The target was a tail protein from metagenomes, possibly just one domain of it.

Target sequence: MSPYSRETTKSIAAENTFSDKMKLHGKFVFRLRGTWSATVVLQRSEDEGTTWDDVDSYAANTVLVGEEIERGIYYRFGVKTGGYTSGTVAGRLSQ

Starting minibinder sequence: MSESDLSPRTLRAYRQIQQARQRKARTGDSDEHARAVLQILDGLSADDLDELIEFIKTTPLGRQYRFQVGIIARRKREKRAAEA

Folding the sequences together gives this model.
Amino acid sequence: MSPYSRETTKSIAAENTFSDKMKLHGKFVFRLRGTWSATVVLQRSEDEGTTWDDVDSYAANTVLVGEEIERGIYYRFGVKTGGYTSGTVAGRLSQ
Amino acid sequence: MSESDLSPRTLRAYRQIQQARQRKARTGDSDEHARAVLQILDGLSADDLDELIEFIKTTPLGRQYRFQVGIIARRKREKRAAEA
């Protein structure tokens, strides 16, 4: 991890697999790459990772800019139980 | 979808969010902005929030607020179902 950037990454090739959580505020980038078939969820926590809300899901490679307006919020991404079919998802959250 | 397609409550909320964005641009106060936006969204029903998402999702507003709008709408539907 570069000392000048904040990011979390994960290569996902199985169900029930998630990135490390990342505390973020303001604008962020979420990116999915690779050749894969799965439902990837982006998740948000208001309780420091104890519980997670699904905020969106993706079935294909994507890049987006999101923005979190509240403080103390964590994000992660992953593939839930039942959500994986094949391939390897290369995912990245960054600020 | 255009502004003319919005219910009166949703249109009012959209305009209030735009006013909050103008204040943030002037003051730089991110904490006030978050409080103002969350208060506006709390005043909308789940149906109104779904309408708002559909209107803003292809605009810069959608990139900024759609996650929170979506979460609030889901929580309002869950609360209503639990009370039924």

Every structure and every change in binding described here was predicted by computer, not measured in the lab.

Let's talk about the first design, which changed Gln68 to His and Ile71 to Ala in the binder's fourth helix. It was predicted to hurt binding. Gln68 had hydrogen-bonded to the target's Glu68 and rested against its Ile69, while Ile71 had lain across the target's Arg44, Asp53 and Val55. The variant could not be placed reliably, and the two mutations could not be judged separately. We kept the starting design as the parent sequence.

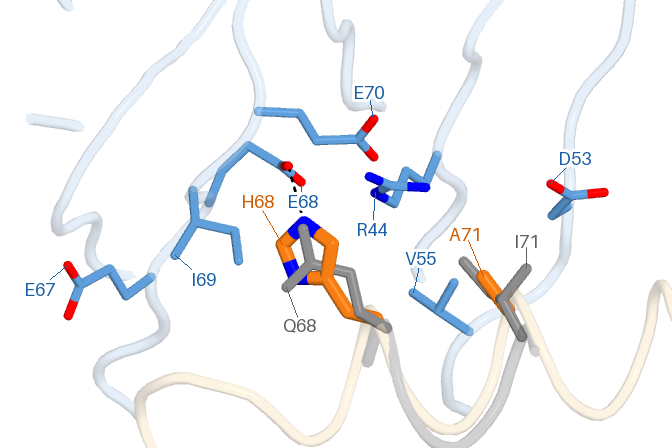
Gln68 to His and Ile71 to Ala near target Arg44, Asp53, Val55, Glu68 and Ile69, with old side chains gray, new ones orange and target residues blue. These views use one predicted model apiece and draw its polar contacts as dashes; the text counts only contacts that most of the models share.

Arg75 to Met, on the same helix, placed below the parent sequence in predicted binding. The arginine had formed salt bridges with the target's Glu46 and Asp53. No dependable pose emerged, but methionine offers length without charge, so losing those pairings was the likely cost.

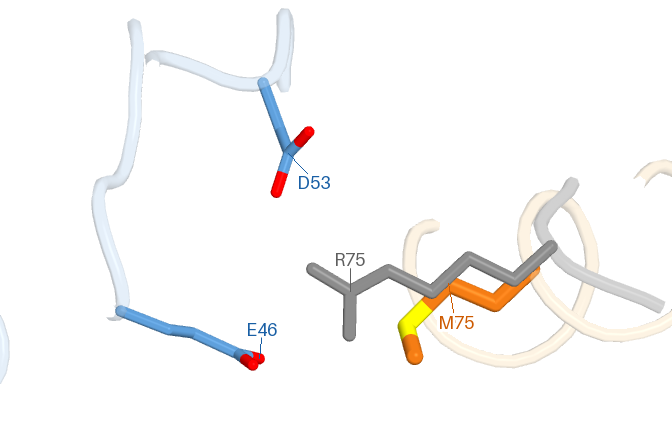
Arg75 to Met beside target Glu46 and Asp53.

Leu38 to Ser, in the second helix, made the modelled interaction weaker. The leucine had leaned on the target's Glu70. The variant's position was uncertain, though a small, polar serine would probably cover little of that glutamate's hydrocarbon stem.

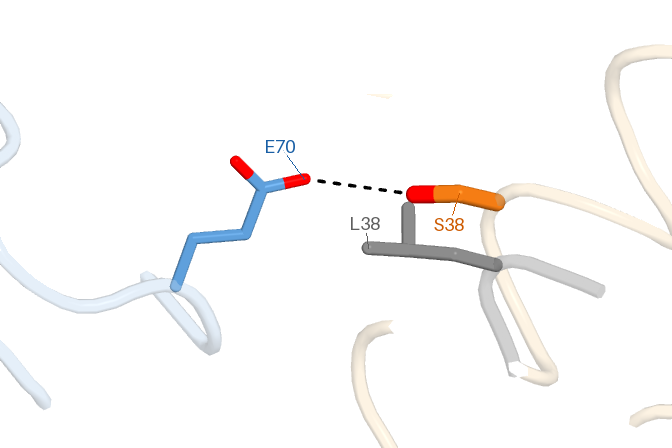
Leu38 to Ser beside target Glu70.

Introducing Tyr65 to Phe into the fourth helix kept the predicted affinity about the same. Tyrosine had only grazed the target's Ile69, and phenylalanine settled against it. The hydroxyl seemed dispensable, but the closer contact bought nothing, and the parent sequence stayed.

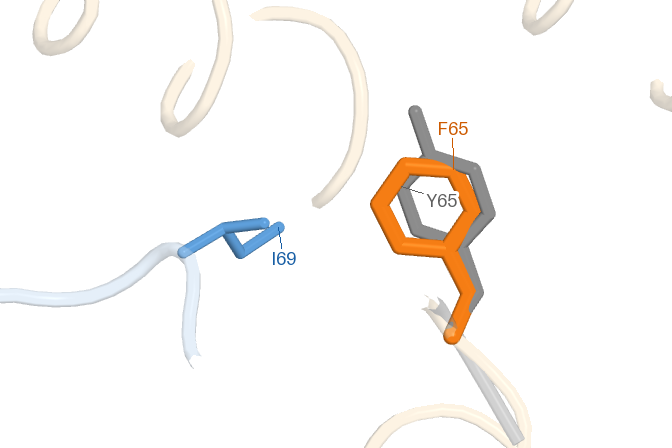
Tyr65 to Phe beside target Ile69.

Next came Tyr65 to Thr with Phe67 to Trp, and computed binding dropped sharply. Phe67 had nestled among the target's Phe28, Leu42, Val55 and Tyr75, a hydrophobic patch well suited to an aromatic ring. Tryptophan may have been too bulky, or threonine a poor substitute for the ring near the target's Ile69. With two mutations and no trustworthy pose, we could not tell.

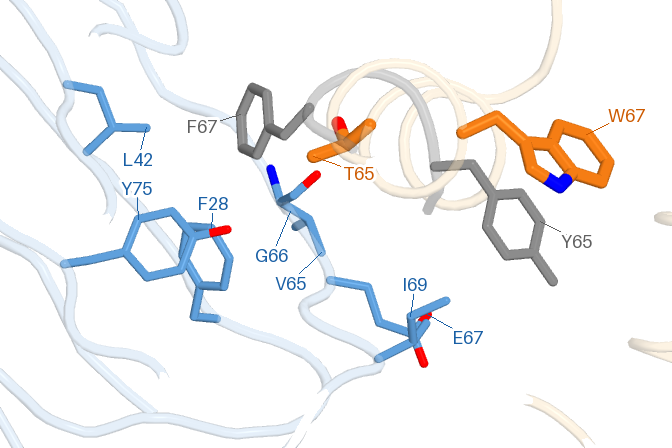
Phe67 to Trp and Tyr65 to Thr, laid onto the earlier design's pose, near target Phe28, Leu42, Ile69 and Tyr75.

Taken alone, Arg75 to Asn was expected to bind less tightly than the parent sequence. Again the model found no convincing placement. Asparagine is polar but short and neutral, so like methionine it could not replace the salt bridges to the target's Glu46 and Asp53.

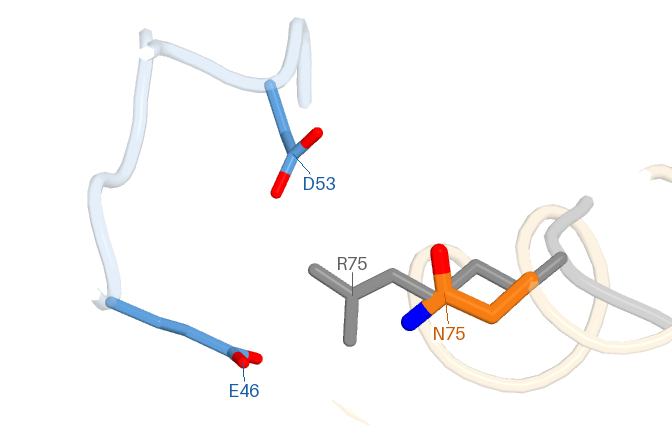
Arg75 to Asn beside target Glu46 and Asp53.

Now consider Gln68 to His with Glu78 to Arg, both in the fourth helix. The pair helped predicted binding and became the parent sequence. Histidine kept the hydrogen bond to the target's Glu68 and the contact with Ile69, and also laid its ring against Glu68. Glu78 had made no lasting contact, whereas arginine brushed the target's Asp53, although the binder's Arg74 lost its salt bridge to that residue. Better packing or a more favorable charge might have helped, but neither mutation was tested alone.

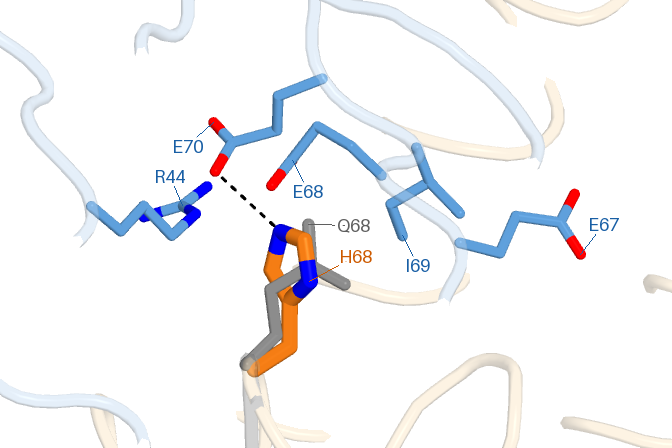
Gln68 to His near target Arg44, Glu68 and Ile69.

Ile71 to Ala, this time by itself, fell far below the new parent sequence in predicted binding. Of the target's Arg44, Asp53 and Val55, alanine reached only Arg44. The binder's Arg75 lost its salt bridge to target Asp53, and new contacts to that aspartate from Arg74 and Arg78 did not compensate. Isoleucine's bulk apparently filled an important space, which might also explain the first design.

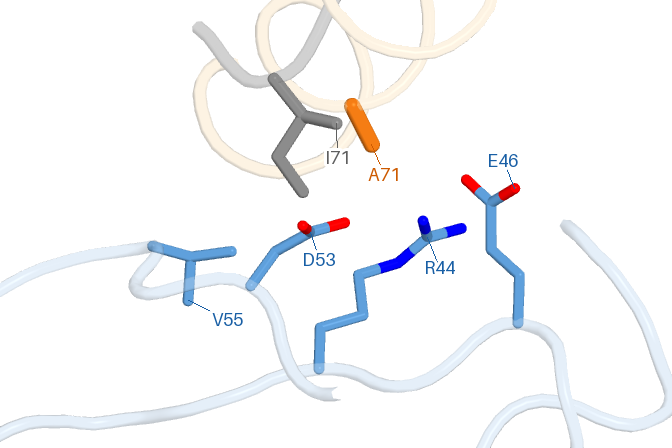
Ile71 to Ala near target Arg44, Asp53 and Val55.

Ile53 to Leu, in the binder's third helix, weakened the modelled interaction. Neither side chain stayed in touch with the target, so the contacts did not explain the result.

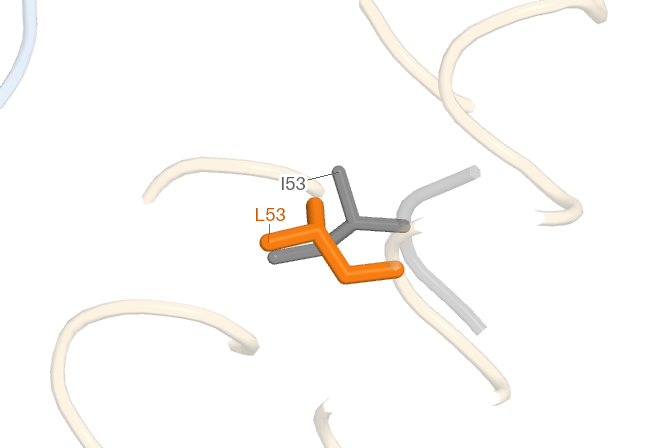
Ile53 to Leu, with no target residue close enough to be drawn.

Introducing Asp42 to Arg into the second helix raised the predicted affinity, and we carried it forward. Aspartate had no persistent partner, and arginine only just reached the target's Glu70. With so little contact, a plausible explanation was the longer-range benefit of turning a negative charge positive near an acidic loop.

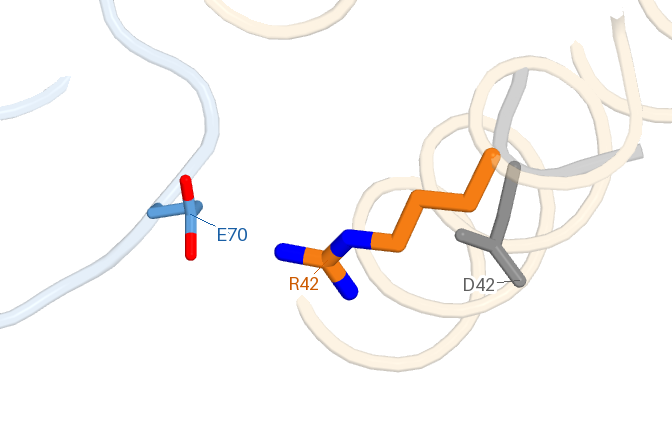
Asp42 to Arg near target Glu70.

With Tyr65 to Gln and Arg74 to Met, computed binding fell steeply. Tyr65 had by now been resting on the target's Ile69, but glutamine merely skimmed Glu67. Arg74 had hydrogen-bonded to the backbone of target Asp54, whereas methionine lay against Asp53. Elsewhere, the binder's Gln64 and His68 lost hydrogen bonds to target Glu67 and Arg44, its Lys24 paired with Glu67, and its Phe67 exchanged target Tyr75 for Leu64 and Gly66. Either mutation could have driven this rearrangement.

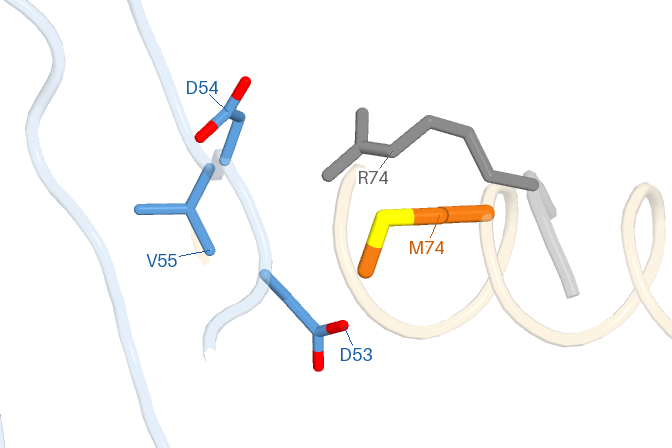
Arg74 to Met beside target Asp53, Asp54 and Val55.

On its own, Arg66 to Glu, in the fourth helix, was expected to bind far less tightly than the parent sequence. A salt bridge with the target's Asp56 gave way to two negative charges close together, which presumably repelled each other. The binder's His68 also lost its hydrogen bond to target Arg44.

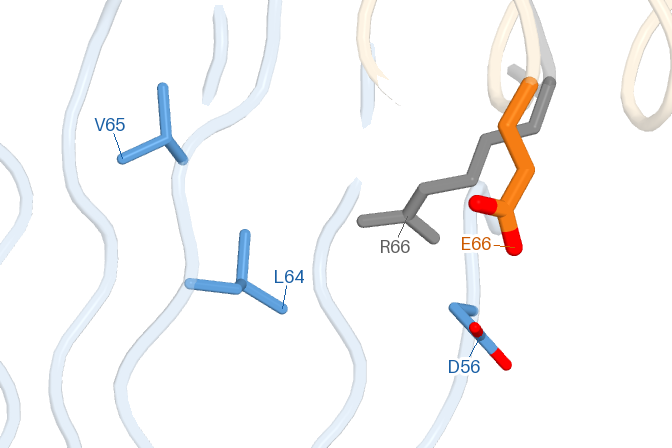
Arg66 to Glu near target Asp56, Leu64 and Val65.

Let's turn to Arg75 to Gln, which hurt predicted binding badly. Glutamine made a hydrogen bond to the target's Asp53 in place of the salt bridges to Glu46 and Asp53. The binder's Phe67 also parted from target Tyr75, and its His68 from target Arg44. Alongside methionine and asparagine, this suggested that the position needed positive charge.

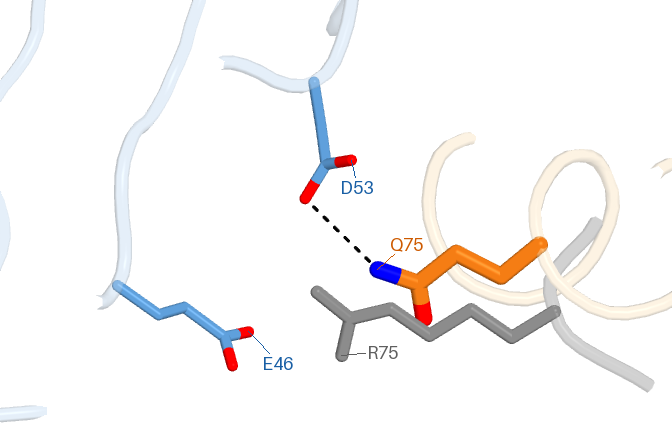
Arg75 to Gln beside target Glu46 and Asp53.

Arg66 to Leu landed far below the parent sequence in predicted binding, with no reliable pose to inspect. Leucine could neither pair with the target's Asp56 nor repel it. So the trouble with glutamate had probably gone beyond repulsion, and losing the arginine was itself costly.

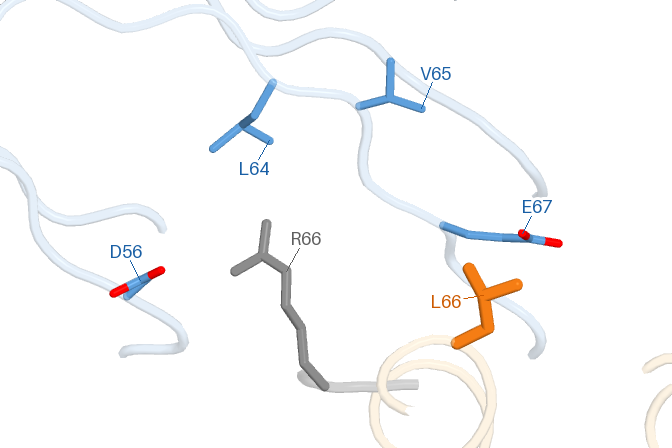
Arg66 to Leu, laid onto the earlier design's pose, near target Asp56, Leu64 and Val65.

Gly70 to Lys, also in the fourth helix, strengthened the modelled interaction and joined the parent sequence. Glycine had offered the target no steady contact, while lysine formed a salt bridge with its Asp56. The binder's Arg66 now hydrogen-bonded to the backbone of target Val65, although its Phe67 lost touch with target Tyr75. The new charge pair likely helped, and replacing a flexible glycine may also have steadied the helix.

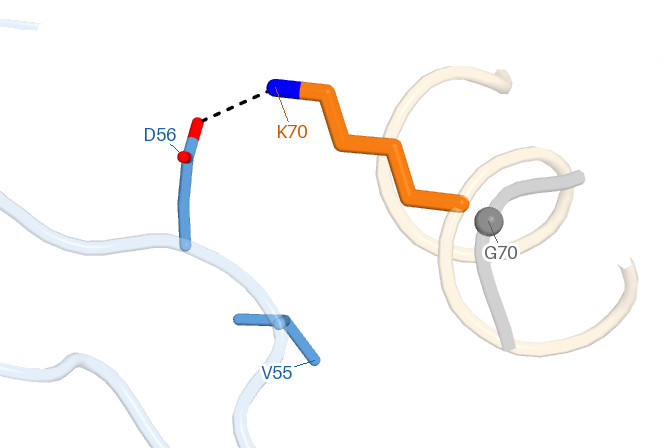
Gly70 to Lys beside target Val55 and Asp56.

Introducing Lys70 to Asp lowered the predicted affinity. The salt bridge with the target's Asp56 disappeared, and aspartate found no regular partner. The binder's Arg66 left the Val65 backbone and returned to Asp56, and its Phe67 regained target Tyr75, but that was not enough. This fitted a preference for positive charge at position 70.

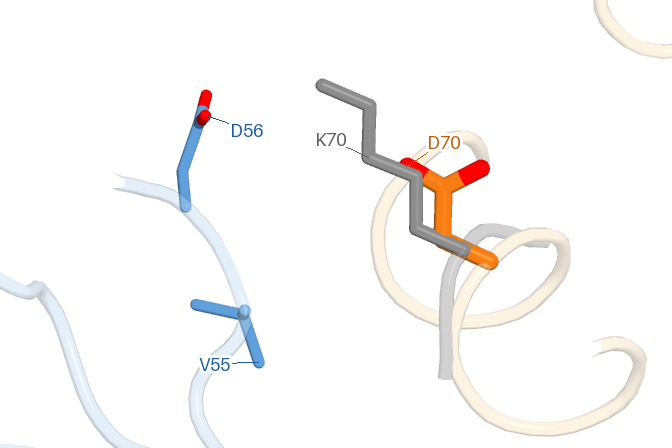
Lys70 to Asp beside target Val55 and Asp56.

When Gln64 to Val was combined with Ile71 to Ala, both in the fourth helix, computed binding dropped. Valine still touched the target's Glu67 but could not keep glutamine's hydrogen bond, and alanine retained only target Asp53 of isoleucine's three partners. New contacts from the binder's Phe67, His68 and Lys70, to target Asp56, the Ile69 backbone and Val55 respectively, did not make up the difference. Alanine had already fared poorly alone, so valine's share remained unclear.

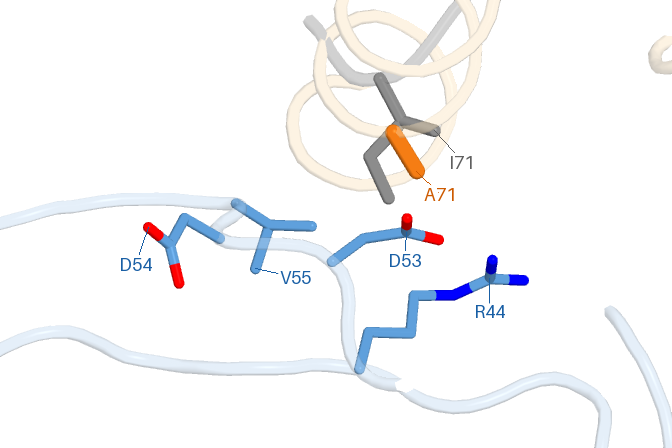
Ile71 to Ala near target Arg44, Asp53 and Val55.

The best design overall therefore carried Asp42 to Arg, Gln68 to His, Gly70 to Lys and Glu78 to Arg. It was predicted to bind far better than the start, with a confidently modelled interface.

Final sequence: MSESDLSPRTLRAYRQIQQARQRKARTGDSDEHARAVLQILRGLSADDLDELIEFIKTTPLGRQYRFHVKIIARRKRRKRAAEA

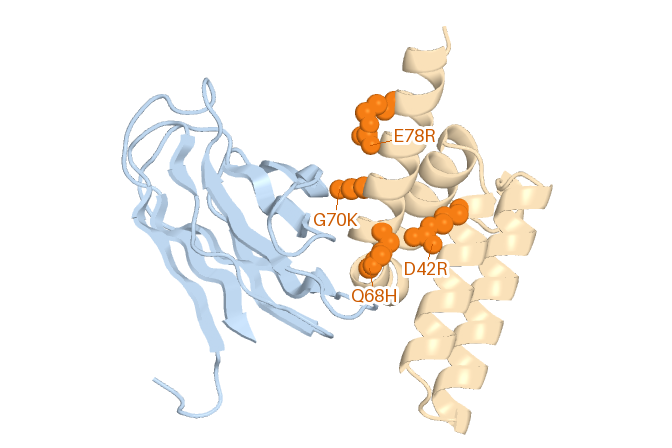
The final complex, with the target pale blue, the binder pale orange and the side chains that differ from the start as orange spheres.

So what did this target want? The predictions favored a hydrophobic center with positive charges around it, mostly on the binder's fourth helix. Phe67 covered the target's Phe28, Leu42 and Val55, and a bulky Ile71 covered Arg44, Asp53 and Val55. The target's Ile69 was met by an aromatic ring at binder position 65 and by Ala34, Val37 and Leu38 from the second helix. The binder's Gln64 and His68 supplied hydrogen bonds to target Glu67 and Glu68, and its Arg66 and Arg74 to the target's backbone.

For charge, the predictions favored Arg75 facing the target's Glu46 and Asp53, Lys70 facing Asp56, and Arg42 near Glu70. That preference was local, since the binder's Asp31 paired with target Arg71, and its Arg63 and Arg75 sat near the like charges of target Lys27 and Arg44. The changes to avoid, by these predictions, were shrinking Ile71 or Leu38, removing the arginine at 66 or 75, and placing an acid at 66 or 70, opposite the target's Asp56.